# Mutating a nanobody against a Vibrio metal-binding protein

The target was a metal-binding protein from Vibrio: MSSEIHAHAVLNLLKECPMSEAELRHAVTNEFGQDVRFRTCKLSGFDLDALLAFFIKRDKIVQAEGKWHVNAARICNH

The starting nanobody, numbered sequentially rather than by an antibody scheme: QVQLVETGGGLVQPGGSLRLSCTASGFTSSIISMRWVRQAPGKGLEWLSGINVDTGTTTYADSVKGRFTISRDNAKNTLYLQMNSLQPDDTAVYFCAALTATLLPETGTIRLTTYWGQGTQVTVSS

The two are predicted to dock like this:
Amino acid sequence: MSSEIHAHAVLNLLKECPMSEAELRHAVTNEFGQDVRFRTCKLSGFDLDALLAFFIKRDKIVQAEGKWHVNAARICNH
Amino acid sequence: QVQLVETGGGLVQPGGSLRLSCTASGFTSSIISMRWVRQAPGKGLEWLSGINVDTGTTTYADSVKGRFTISRDNAKNTLYLQMNSLQPDDTAVYFCAALTATLLPETGTIRLTTYWGQGTQVTVSS
């Protein structure tokens, strides 16, 4: 049974090391498994791609030098 | 058919300017970000600039900051790169790329896909 983890786990990975989409997918699979789902304070059921789209569309992560970086000014405190 | 087409490349003298265009067509999914990348002769890919399609937020590589400006016309689905103060080291094939998000209604999940254009040659030479 897949677990649902808080979306900040992905942000923590990117704070530690900015990554491309492919690198991040690999890291998430290794750390949390292929079937992991994510939640925020208000929404749940995200797979990784849905979570990344959510982060990108809201500028929570930005791409620089081919890698995604956390935009600390746009992170909700949860 | 999904297509990104770059235009506007060419030969220019040092100190000159060019404006590249990248027109997106055939996309059935949402484009959520776009970027410019170049490949100089004998070198790997170098990311130059990106833009968030929804917010307009832009980012730049240090090597081009202040000289290059990314912009997008959402109504025309066209991405631009204004390149000023060009130098011989800017000689490269310039590629446009788009990150798309597709809703898969059967599962209710999102798939991210990156599409690339064919590239346009920019040559800066006396």

All structures, and all verdicts on whether binding rose, fell or held steady, were computed rather than measured.

1. The first mutant was D54→E + T109→S. In the nanobody's CDR2 loop, D54 formed a salt bridge with target K57, while T109 in CDR3 only grazed target D47. Computed binding stayed about level, and the starting design was kept. The longer E54 hardly met K57, and S109 still grazed D47, suggesting that the salt bridge contributed little.

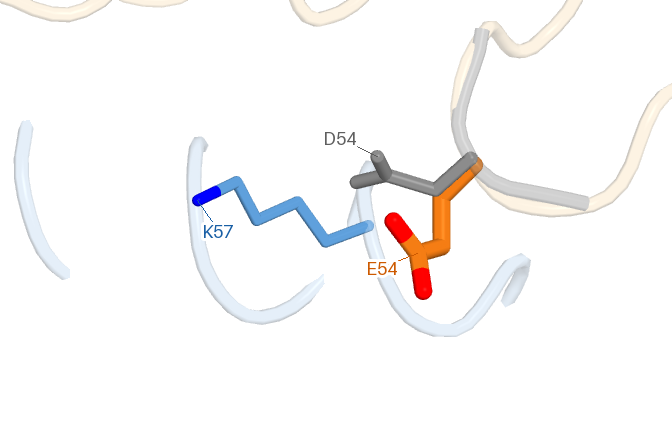
D54→E beside target K57, with the old side chain in gray, the new one in orange and target residues in blue. The close-ups each come from a single predicted structure, whose polar contacts are dashed; only those that persist from model to model count as bonds in the text.

2. Next came I32→F + T55→N + L112→N. I32 in CDR1 rested against target helix residues A53, I56 and K57, and T55 in CDR2 hydrogen-bonded to target D59. L112 in CDR3 lay against target D49 and L52, its backbone hydrogen-bonding to D49. Computed binding went down sharply, and no reliable pose emerged. Extra bulk at 32 or lost hydrophobic contact at 112 may have spoiled the fit.

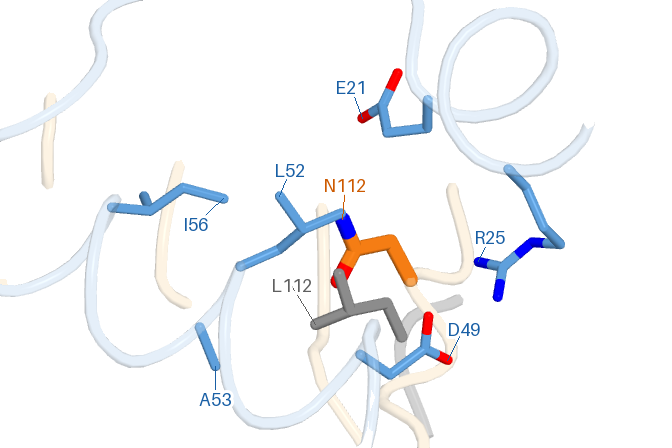
L112→N, overlaid on the earlier design's pose, near target D49, L52 and A53.

3. R111→N + L112→N changed neighbors in CDR3: R111 brushed target D49, and L112 covered target D49 and L52. By the score, this mutant was inferior to the starting design. Its position on the target was uncertain, but a polar amide is plausibly a poor substitute where one leucine meets another.

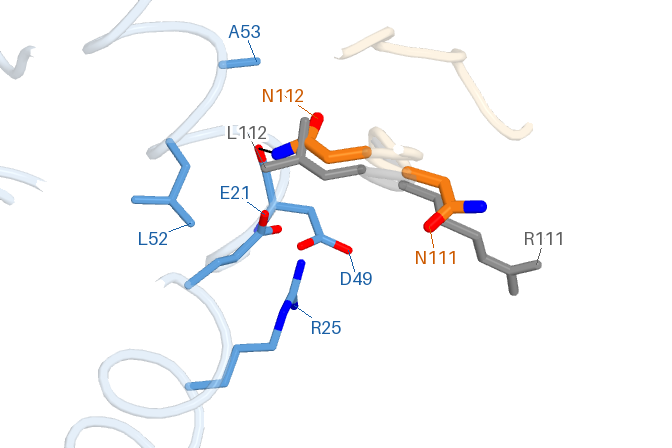
R111→N and L112→N with target D49, L52 and A53.

4. I110→R + L112→K put positive charges in CDR3, where I110 had touched target D49 and A50, and L112 had touched D49 and L52. Computed binding fell steeply, leaving no dependable structure. Although the acidic D49 might seem to invite a positive partner, this stretch of helix probably favors nonpolar side chains.

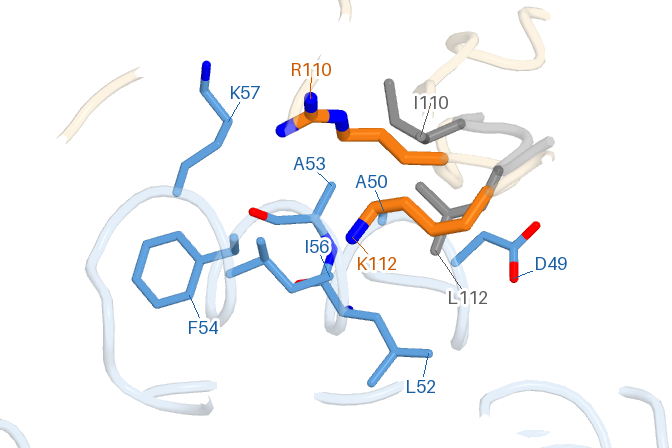
I110→R and L112→K, placed on the earlier design's pose, beside target D49, A50 and L52.

5. Both mutations in I32→W + R35→H lay in CDR1. I32 sat against target A53, I56 and K57, while R35 made a salt bridge to target E21 and a hydrogen bond to target Q63. The mutant was far inferior by the score and could not be placed with confidence. Tryptophan may be too large for the isoleucine's spot, though histidine could share the blame.

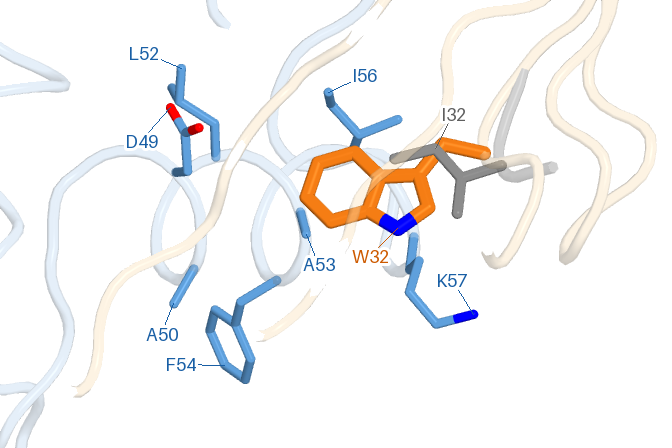
I32→W, superimposed on the earlier design's pose, with target A53, I56 and K57.

6. T57→H + R111→N replaced a CDR2 threonine that nestled against target D59 and hydrogen-bonded to it, along with the arginine that skimmed target D49. Computed binding went down. The new contacts were unclear, but a histidine ring might struggle to reproduce the close approach of threonine's small hydroxyl group.

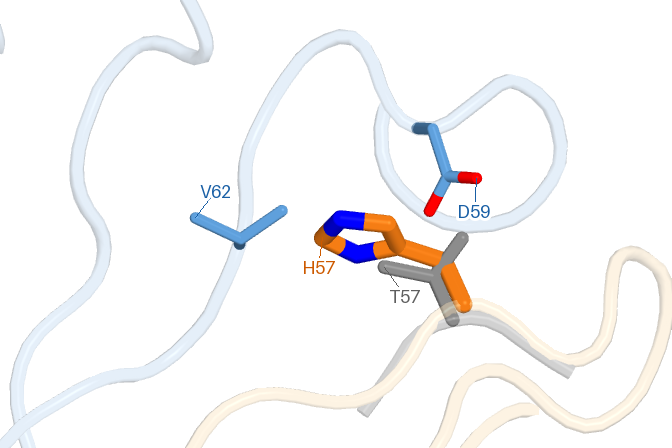
T57→H near target D59 and V62.

7. N52→G + T109→V + T114→N followed. N52 in CDR2 hydrogen-bonded to target D59 and the backbone of target I56. In CDR3, T109 and T114 had only glancing contact with target D47 and E21, respectively. The result was inferior by the score, with no trustworthy pose. Glycine has no side chain to make asparagine's hydrogen bonds, so it is the likeliest cause.

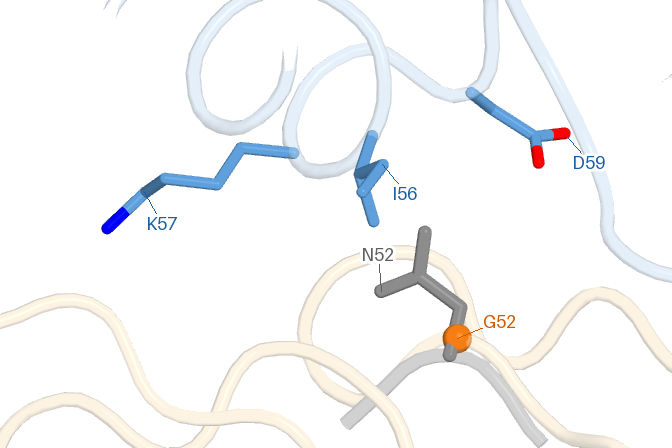
N52→G with target I56, K57 and D59.

8. R35→L + L99→K + L112→N altered the arginine that reached target E21 and Q63, a CDR3 leucine leaning on target W68, and the leucine over target D49 and L52. There was a large drop in computed binding. The pose was unresolved, but making both leucines polar could have stripped away much of CDR3's hydrophobic contact.

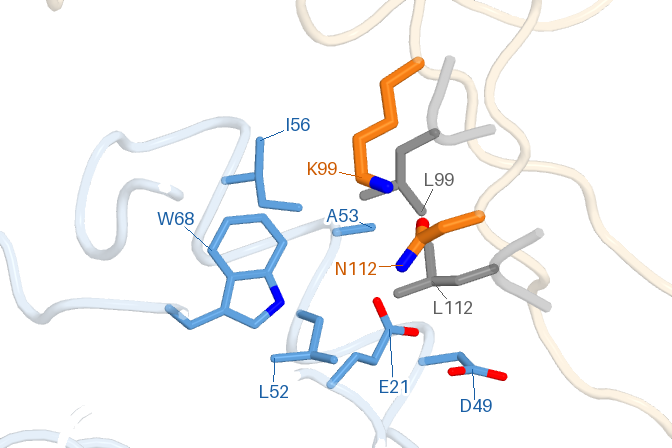
L99→K and L112→N among target D49, L52 and W68.

9. R35→E + T109→S reversed the charge of the residue paired with target E21 and trimmed the threonine at the edge of target D47. The score was essentially unchanged, and neither mutation was kept. E35 lost the salt bridge but still hydrogen-bonded to target Q63. Nanobody T59 gained contact with Q63, and nanobody D62 came near the like-charged target E65. The salt bridge to E21 appeared dispensable.

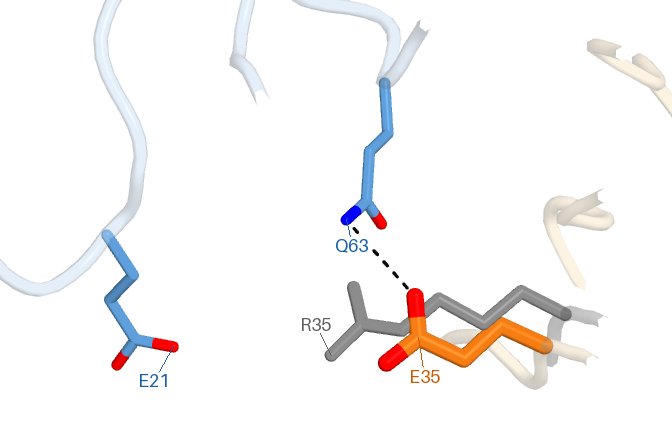
R35→E beside target E21 and Q63.

10. L99→V + T109→S shortened the leucine touching target W68 and the threonine grazing target D47. Computed binding held roughly steady, so the starting design remained the best design so far. V99 lost W68 and only brushed target E21, while nanobody L112 gained contact with target A53. Either that gain compensated or the W68 contact mattered little here.

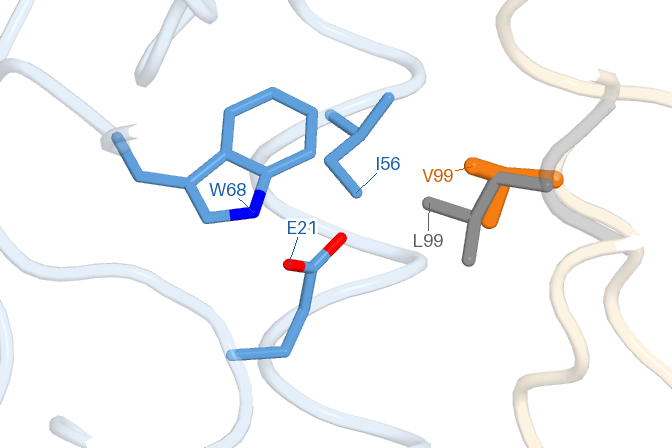
L99→V with target E21, I56 and W68.

11. T107→S + T109→S removed a methyl group from each of two CDR3 residues. T107 had no consistent target partner, and T109 scarcely reached target D47. By the score this was about a tie, and the mutant was set aside. The serines behaved like the threonines, as might be expected of mild changes at the margin.

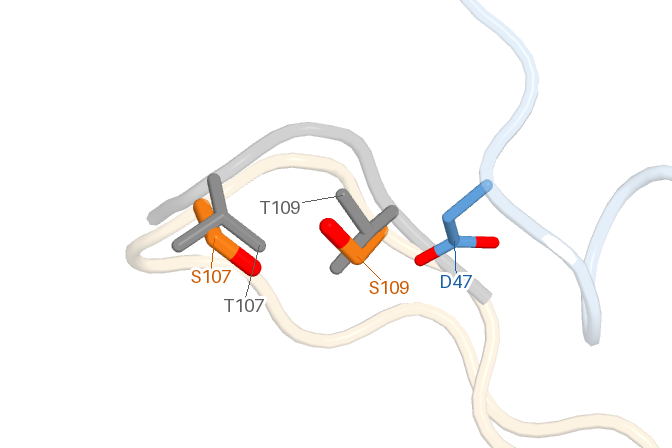
T107→S and T109→S shown with target D47.

12. In R35→H + L99→R, the nanobody gave up the arginine facing target E21 and Q63 and acquired one where leucine had met target W68. Computed binding declined, and the complex could not be modelled reliably. Since glutamate at 35 and valine at 99 had been tolerated, the trouble probably came from what was introduced, perhaps the long, charged side chain at 99.

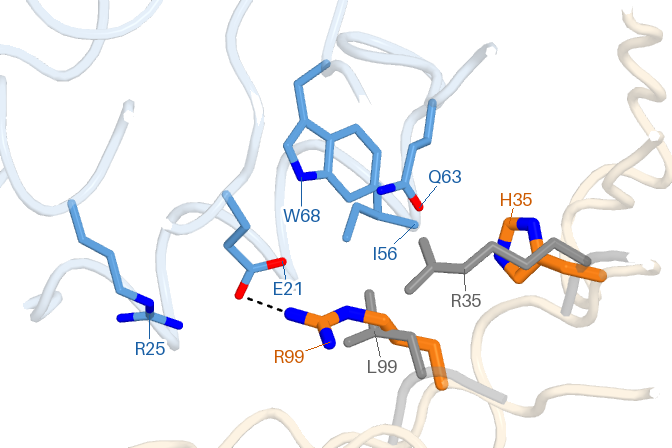
R35→H and L99→R near target E21, Q63 and W68.

13. I32→Q + T57→R + R111→W involved all three CDRs. I32 had rested on target A53, I56 and K57, T57 had hydrogen-bonded to target D59, and R111 had skimmed target D49. This mutant proved much inferior by the score. No clear pose was available, but added polarity against the helix and the loss of threonine's hydroxyl are both plausible costs.

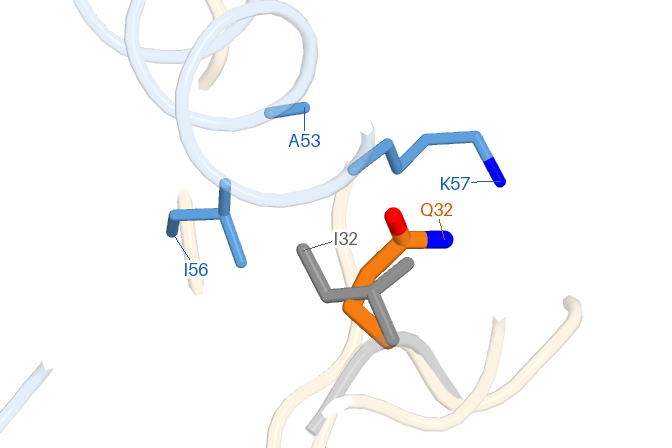
I32→Q, laid over the earlier design's pose, beside target A53, I56 and K57.

14. I32→D + R35→Y + T57→R replaced the isoleucine on the target helix, the arginine at target E21 and Q63, and the threonine at target D59. Computed binding went far down, with no convincing placement. On paper, D32 could pair with target K57 and R57 with D59, but shape and nonpolar contact seem to have mattered more than matching charges.

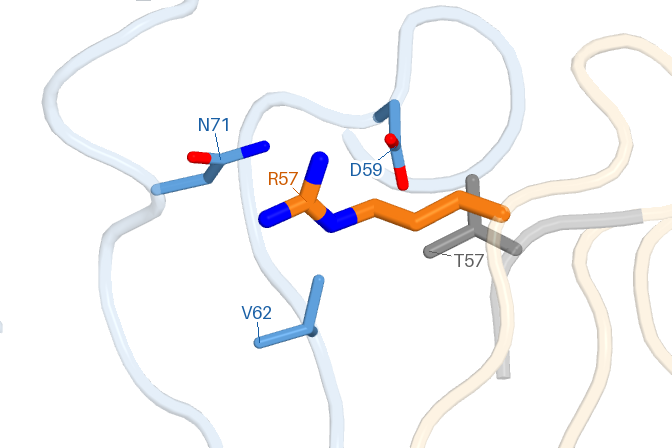
T57→R with target D59, V62 and N71.

15. L103→F + T114→D lay within CDR3, where L103 had no lasting target contact and T114 lightly touched target E21. Computed binding went up, making this the best design so far, and both mutations were carried forward. Neither new residue touched the target consistently, so the contacts do not explain the gain.

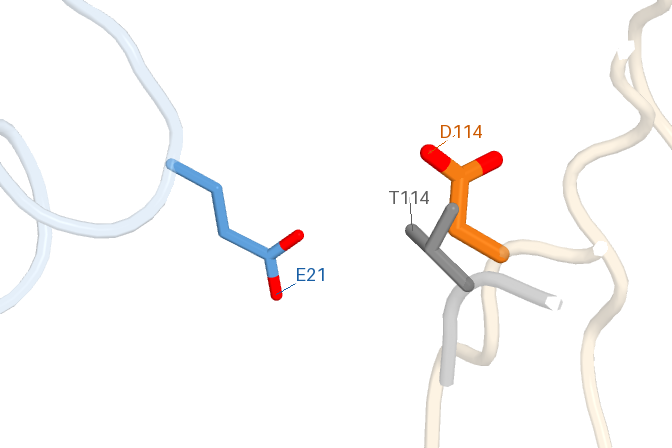
T114→D shown with target E21.

16. On that new background came L99→I + T109→V + L112→F. L99 contacted target W68, T109 now sat against target D47, and L112 covered target D49 and L52. By the score, the mutant was far inferior to the best design so far, and its pose was uncertain. Hydrophobicity alone was apparently not enough: a rigid ring may not fit at 112, though the other mutations could have contributed.

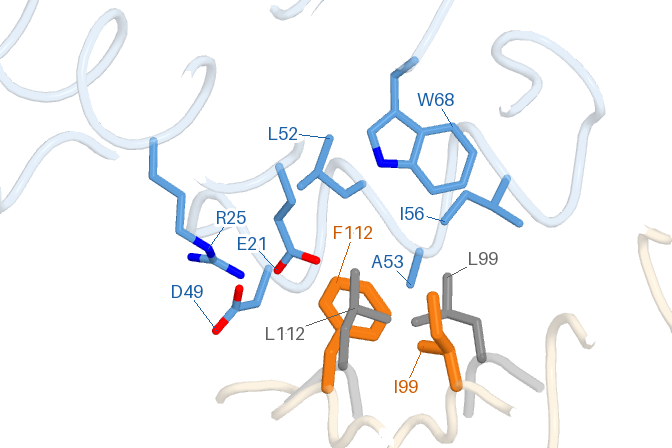
L99→I and L112→F among target D49, L52, A53 and W68.

17. M34→E + T55→A + L99→G changed a CDR1 methionine with no regular target contact, the threonine hydrogen-bonded to target D59, and the leucine against target W68. The mutant was superior by the score and became the best design so far. A55 still touched D59 without the hydrogen bond, while E34 and G99 had no steady target partners. Nanobody N52 switched its hydrogen bond from the backbone of target I56 to that of I61, and nanobody D54 stopped pressing against target K57. These changes offer no clear reason for the improvement.

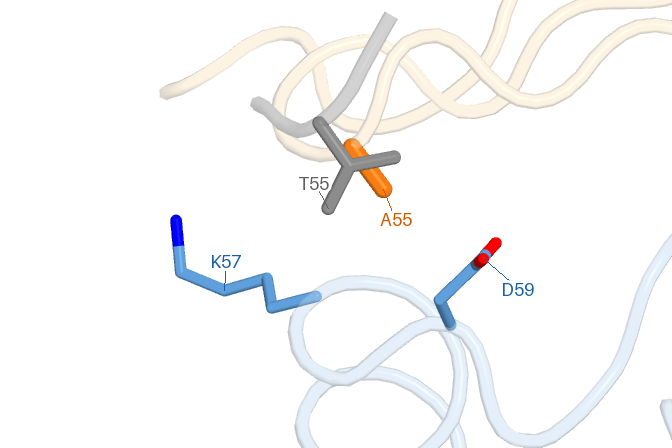
T55→A beside target K57 and D59.

18. S33→Y + G99→L + T102→I was built on that design. S33 in CDR1 only just reached target I56 and W68, while G99 and T102 in CDR3 had no stable target contact. Computed binding rose, and all three mutations were kept. Y33 lay against target I56, Q63 and W68 and hydrogen-bonded to the Q63 backbone. L99 regained W68, and I102 found no steady partner. Nanobody framework residue W47 gained packing and a hydrogen bond with Q63, and nanobody N52 returned to the I56 backbone. Tyrosine probably filled space that serine had left open, though its effect was not isolated.

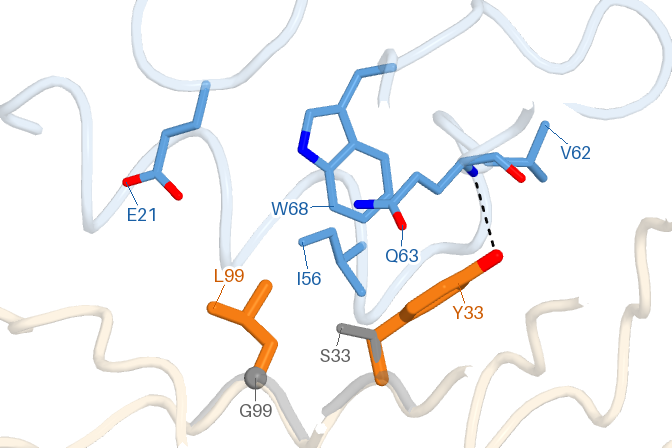
S33→Y and G99→L with target I56, Q63 and W68.

Mutant 18 was the best overall, far superior to the starting design by the score, with a moderately confident predicted interface. Its net changes were S33→Y + M34→E + T55→A + T102→I + L103→F + T114→D.

Its sequence was: QVQLVETGGGLVQPGGSLRLSCTASGFTSSIIYERWVRQAPGKGLEWLSGINVDAGTTTYADSVKGRFTISRDNAKNTLYLQMNSLQPDDTAVYFCAALTAIFLPETGTIRLTDYWGQGTQVTVSS

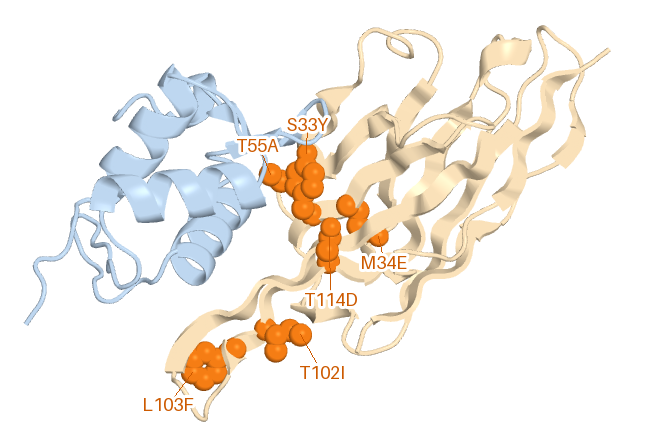
The final complex, with the target in pale blue, the nanobody in pale orange and side chains that differ from the start as orange spheres.

Against this target, the predictions favor medium-sized aliphatic side chains along the helix: nanobody I32 on target A53, I56 and K57, nanobody I110 on target A50, and nanobody L112 on target D49, L52 and A53. Beside these, the best design used aromatic residues that can also hydrogen-bond, with Y33 spanning target I56, Q63 and W68, and W47 covering target Q63 through G66. Small polar side chains completed the interface, N52 and T57 bonding to target D59 and nanobody T59 to the backbone of target Q63.

There appears to be more freedom elsewhere in the nanobody. The salt bridges from positions 35 and 54 could be lost, alanine served at 55, and leucine, valine and glycine at 99 all appeared in mutants whose computed binding held or rose.

The predictions argue against aromatic, polar or charged replacements at nanobody positions 32 and 112, large residues at 57, glycine at 52, and positive charges at 99 or 110. Each of these was tried only alongside other mutations, so the evidence is firmest at 32, 57 and 112, where several different replacements all accompanied lower computed binding.